# A minibinder for an Actinomycetota nucleoside/nucleotide kinase family protein

The starting design is a helical, 79-residue minibinder set against a nucleoside/nucleotide kinase family protein from Actinomycetota. All structures here are computed models of the pair, and all binding outcomes are predicted from them rather than measured.

Target sequence: MSSTVGLADLVARAHDLLRQAERTGERAVIGVVGAPGAGKSTLVDALLAALAAAPPEGATADWVAHLPMDGFHLADAQLDRLGRRDRKGAPDTFDARGYAASLRRARTEREHTVFVPGFERELEQPIASALAVRPEARLVLTEGNYLLLGADGDADHLAQGWGEVRALLDATWYVAVPDAVRRERLVARHVRFGKTPAAAAAWVDEVDEPNARLVGAGRDRADLVIDPDRVG

Starting binder sequence: MVDLASMSKEEIYELAYELKRERLAREAGLTMEEFDRVAASLPPEQAALLERMRTDFSSYLYQKVLPAIRAEAERQRRR

A model of the two together, with the target as the first chain:
Amino acid sequence: MSSTVGLADLVARAHDLLRQAERTGERAVIGVVGAPGAGKSTLVDALLAALAAAPPEGATADWVAHLPMDGFHLADAQLDRLGRRDRKGAPDTFDARGYAASLRRARTEREHTVFVPGFERELEQPIASALAVRPEARLVLTEGNYLLLGADGDADHLAQGWGEVRALLDATWYVAVPDAVRRERLVARHVRFGKTPAAAAAWVDEVDEPNARLVGAGRDRADLVIDPDRVG
Amino acid sequence: MVDLASMSKEEIYELAYELKRERLAREAGLTMEEFDRVAASLPPEQAALLERMRTDFSSYLYQKVLPAIRAEAERQRRR
Repeated sequence: MSSTVGLADLVARAHDLLRQAERTGERAVIGVVGAPGAGKSTLVDALLAALAAAPPEGATADWVAHLPMDGFHLADAQLDRLGRRDRKGAPDTFDARGYAASLRRARTEREHTVFVPGFERELEQPIASALAVRPEARLVLTEGNYLLLGADGDADHLAQGWGEVRALLDATWYVAVPDAVRRERLVARHVRFGKTPAAAAAWVDEVDEPNARLVGAGRDRADLVIDPDRVG
Repeated sequence: MVDLASMSKEEIYELAYELKRERLAREAGLTMEEFDRVAASLPPEQAALLERMRTDFSSYLYQKVLPAIRAEAERQRRR
């Protein structure tokens, strides 16, 4: 059961994390975690809006940088080479060590712009340097499915680099909605981006749902559980 | 400091949108009055991108909109 947490409370928590990070001159890093289709982007948009509306003293509204996990998808050409195209979206179809490297840079490199990849949904491909963590950013908001995976003790997940990712997050906020709602959203998303309804349903059942079960097993390791449709 | 606890989600989004418009104006070298004229003159596809910023607060969208604002501002200065 998710708790009811308002945007004002989440912003207050973000400001507490910022104050802690400022003692060492670093940016705070908040991870928004959830299964595919859970509404991570809905929560992230709400957080970006609320944080922009309430900057810390001396900052502009642009004090938060967004660094999504999706930019670290392996490109389709690499997935083909590895024989993993049919499981695109699984933990071993991402460059988790590259994601960790970018998070580490985003935490500490405040005197220049840190360029990071983004993900183009209509192409379903990562785009190098599509996003930036600019010097005025004081907090990093990152989101993705597998941010808690490195705490599960699984040797393969650790070997993939998810432990490094986990270690770079100052807070983990888990997004939860009923499975039926999440599944319905996923099918609709795949149809919107080019699959037939039958292909979308098959992909959801065969690829997204195994990944969702893996993500869901980590829910209890999060700092908060949030219903993105009830924030506000 | 803004009191978020007293604001609806819609009010927060409207404030955040206005703050993004102010940033666009500043980075394009425009007053808000000039920005409003430029925004009103955007071609339909670019105007739609600006409108999406009401609910999509990503840097990706911002980085598409800023060049559109600069280009239209340049066109208006040449008149």

Residues belong to the binder unless marked as the target's. Helix 1 lays I12, Y13, L15 and A16 across an alanine-rich face formed by target A46, A49, A50 and A53. Farther along, L19 meets target A61, R23 and R26 form salt bridges with target D62, and E27 pairs with target R134. From the loops, L4 rests on target A8, V11, A50 and A54, and F57 on target D45, L48 and A49. Y60 in helix 4 hydrogen-bonds to target E120.

Each variant is built on and compared with the reference, the best design up to that point.

## Position 19 and the region around helix 4

The binder is altered by D56N, and its predicted grip on the target loosens. Loop residue D56 lies near the like charge of target D45, which the neutral N56 only grazes. Removing that repulsion looks helpful, but F57 also loses contact with target D45, which may offset any benefit. The change is not kept.

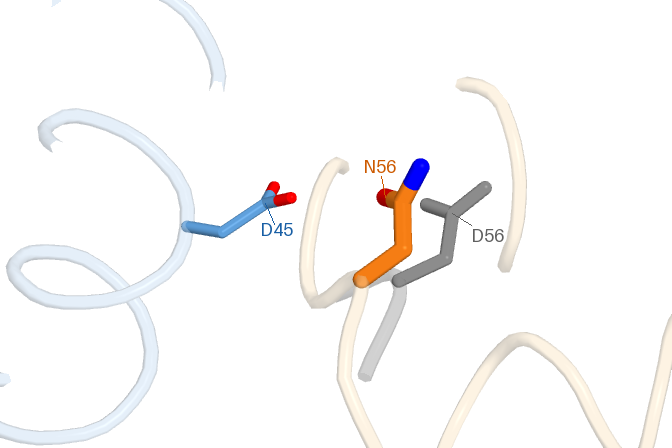
D56N beside target D45, with the old side chain in gray, the new one in orange and target residues in blue. Each close-up shows one of several predicted models, with close polar atoms joined by dashes; only those that persist from model to model count as bonds in the text.

For L19R, the model gives essentially unaltered binding. Arginine keeps this helix 1 position's contact with target A61, leans on target A53 and hydrogen-bonds to the backbone of target A52 and A53. Meanwhile E27 comes near the like charge of target D62, and F57 lets go of target D45 and L48. Gains and losses plausibly cancel, and the starting design remains the reference.

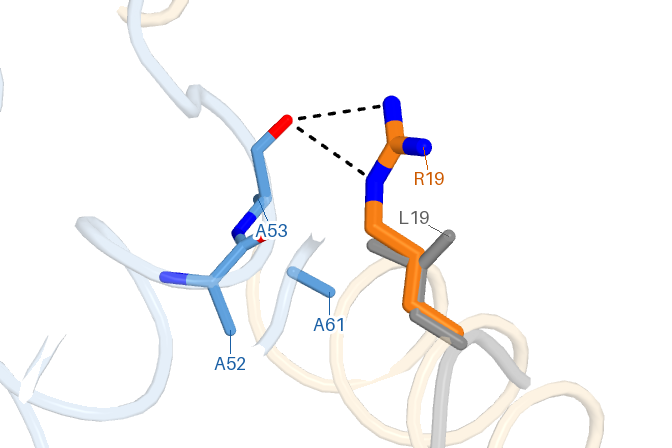
L19R with target A52, A53 and A61.

F57I leaves the design a far weaker binder in the prediction. The phenylalanine spans target D45, L48 and A49, whereas with isoleucine the binder cannot be placed reliably. A shorter, branched side chain probably cannot cover the same surface as the flat ring. F57 stays.

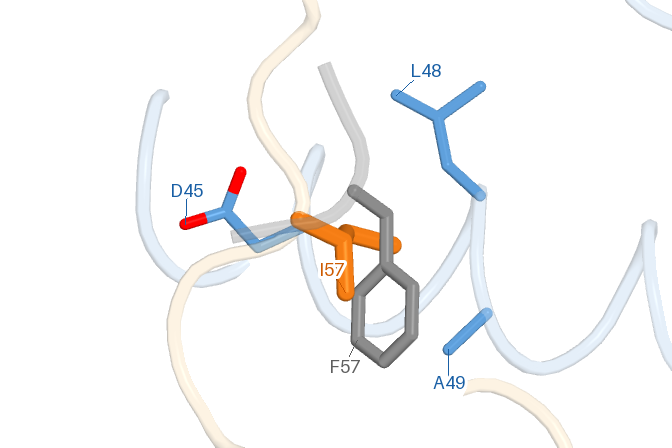
F57I with target D45, L48 and A49.

What K64F does to predicted binding is weaken it. K64 in helix 4 only brushes target E120, and phenylalanine finds no lasting partner. The R26 salt bridge to target D62 and the F57 contact with target D45 also disappear. The change may give up a weak charge attraction with no packing in return, and it is dropped.

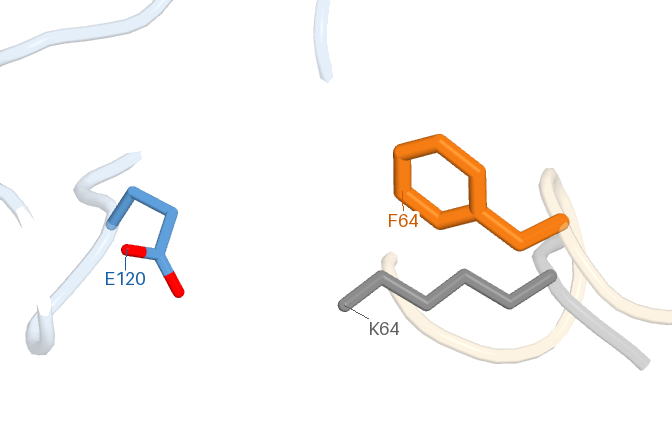
K64F near target E120.

## Helix 1 and the N-terminal loop

It seems from the model that Y13H, placed in the reference, is highly unfavorable to binding. Y13 lies against target A46 and A49 and hydrogen-bonds to the backbone of target A46. With histidine, no dependable binding arrangement emerges, perhaps because the smaller, more polar ring lacks tyrosine's reach and packing surface. Y13 is retained.

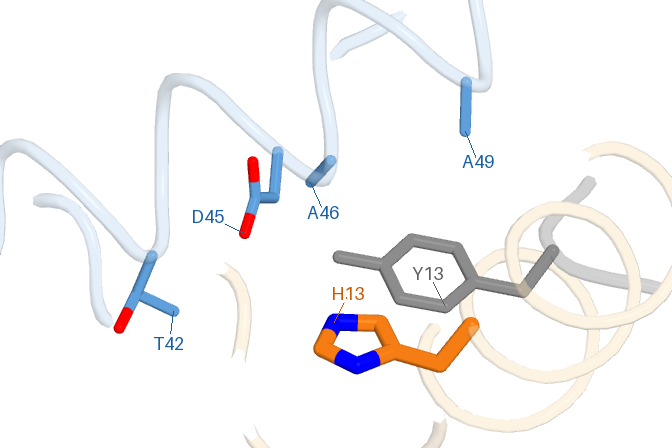
Y13H with target T42, D45, A46 and A49.

The binder is altered by V2I, which loosens its modeled grip. Valine and isoleucine both merely skim target A53 from the N-terminal loop, so the contacts do not explain the loss. The reference is unchanged.

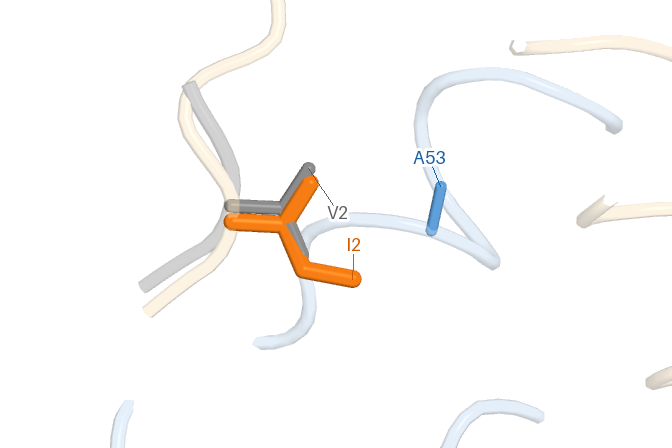
V2I beside target A53.

Model output for V2T with Q46E is impaired binding. T2 turns a glancing contact with target A53 into a hydrogen bond to its backbone, while position 46 in helix 3 has no stable target contact before or after. The contacts leave the loss unexplained, and it cannot be assigned to either change. Neither is kept.

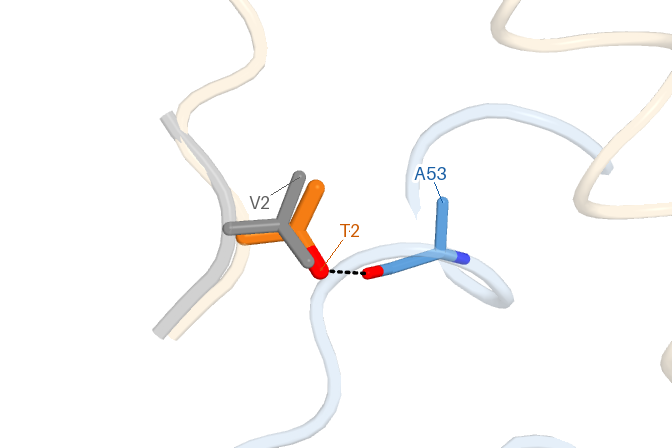
V2T beside target A53.

## Helix 1 along target residues 49 to 62

R23A leaves the design a stronger predicted binder. R23 presses against target D62 and forms a salt bridge with it, but also sits close to the positive target R134. Alanine makes no persistent contact. Relief from repulsion or crowding appears to be worth more than the salt bridge, and this variant becomes the reference.

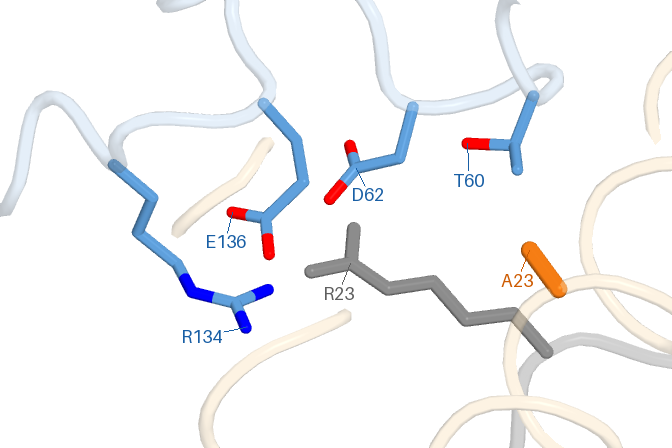
R23A with target T60, D62, R134 and E136.

What L19R and D56N together do to computed binding is strengthen it. In this reference, L19 touches target A53 and A61. R19 instead hydrogen-bonds to the backbone of target A53 and lies along target A53 and P55. N56 grazes target D45 where D56 has no steady partner, and I12 loses contact with target A49. Neither change helps alone in the starting design, so the gain may depend on their pairing, on R23A, or on both. The pair is carried forward.

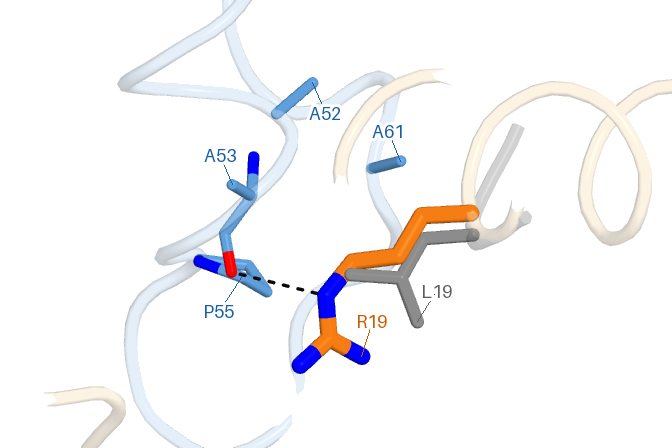
L19R with target A52, A53, P55 and A61.

A16V, placed in the new reference, seems strongly unfavorable to predicted binding. A16 sits directly against target A49, and with valine the model finds no trustworthy fit. The helices probably approach too closely here to admit a branched side chain. A16 stays.

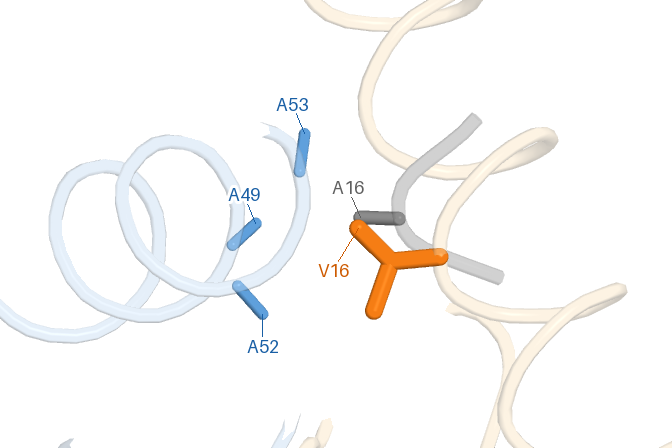
A16V with target A49, A52 and A53.

The binder is altered by K20M, and its predicted grip tightens. K20 forms a salt bridge with target D62, whereas methionine lays its flexible, nonpolar chain on target A61 and D62. A16 gains contact with target A53 and S59 hydrogen-bonds to target D62, although E27 approaches the like charge of target E136. Y13 stops packing against target A46, and Y60 and Q63 lose hydrogen bonds to the backbone of target F119 and A130, respectively. The new packing and the S59 bond may outweigh these costs. K20M joins the reference.

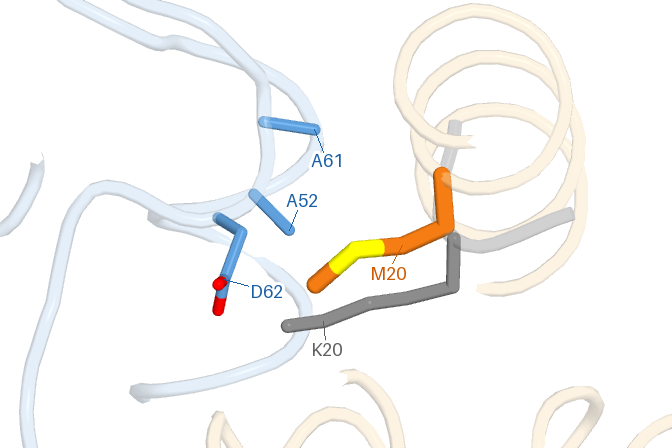
K20M with target A52, A61 and D62.

## The contact faces of helices 1 and 4

For Y13Q with Y62H, the model gives severely impaired binding. Y13 rests on target A49 and Y62, in helix 4, on target D62, and neither replacement holds a contact. A16 also loses target A53, F57 loses target L48, and E27 trades the nearby like charge of target E136 for that of target D62. Lost tyrosine packing is a likely cause, though each change's share is unknown. Both tyrosines stay.

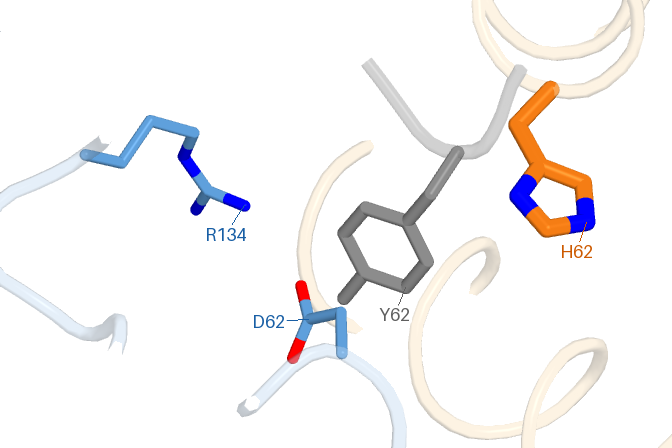
Y62H with target D62 and R134.

R19D leaves the design a much weaker binder in the model. Arginine's backbone hydrogen bond and packing give way to faint contacts with target A52, A53, P55 and A61. Aspartate is short and cannot donate a hydrogen bond to a backbone carbonyl, which probably contributes. In helix 4, S59 loses target D62 and Q63 loses target A132 and R134, while E27 in helix 1 nears the negative target D62. New contacts from Y13 to target A46 and from the F57 backbone to target D45 apparently do not compensate. R19 is retained.

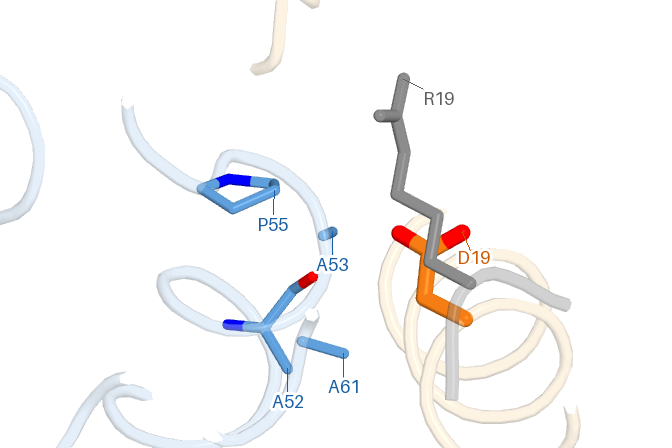
R19D with target A52, A53, P55 and A61.

What A16W with S59E does to predicted binding is weaken it greatly. A16 nestles among target A49, A52 and A53, and S59 hydrogen-bonds to target D62, but the variant has no reliable docked position. Tryptophan may be too bulky, in line with A16V, and glutamate may repel target D62. The effects cannot be separated, and both changes are dropped.

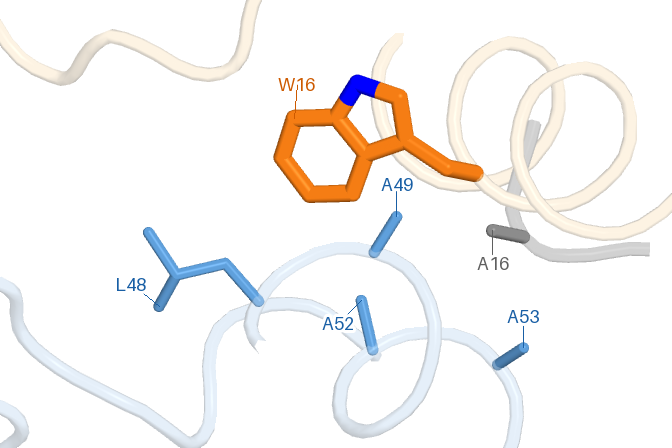
A16W with target L48, A49, A52 and A53.

## The N-terminal loop at target A8 and V11

It seems that L4R, placed in the reference, is very unfavorable to modeled binding. Leucine covers a nonpolar patch of target A8, V11 and A54, and with arginine the binder's placement becomes uncertain. These side chains offer no partner for a charge, which likely accounts for the loss. L4 stays.

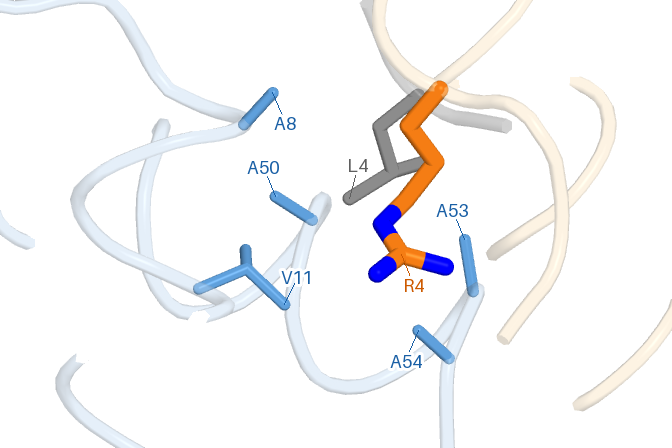
L4R with target A8, V11, A50, A53 and A54.

## The whole interface

The best design carries L19R, K20M, R23A and D56N. It is predicted to bind far better than the starting design, and its interface is modeled with confidence.

Final binder sequence: MVDLASMSKEEIYELAYERMREALAREAGLTMEEFDRVAASLPPEQAALLERMRTNFSSYLYQKVLPAIRAEAERQRRR

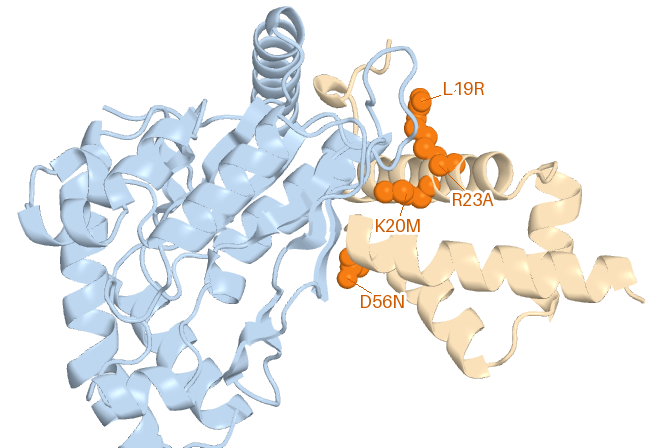
The final complex, with the target in pale blue, the binder in pale orange and the side chains that differ from the start as orange spheres.

The predictions favor close nonpolar packing on the target's alanine-rich surface. That means leucine at position 4, tyrosine at 13, a small alanine at 16 and phenylalanine at 57, supported by I12 and L15. At 19, a long hydrogen-bond donor that reaches the backbone of target A53 is favored in the company of A23 and N56.

Around target D62, they favor methionine at 20 and alanine at 23 over positive residues that form salt bridges. E27 pairs with target R134, and helix 4 completes the modeled interface, with S59 and Y62 on target D62, Y60 on target L131, and Q63 on target A132 and R134.

The predictions argue against a charge at 4, added bulk at 16, a short acid at 19, and smaller replacements for the rings at 13 and 57.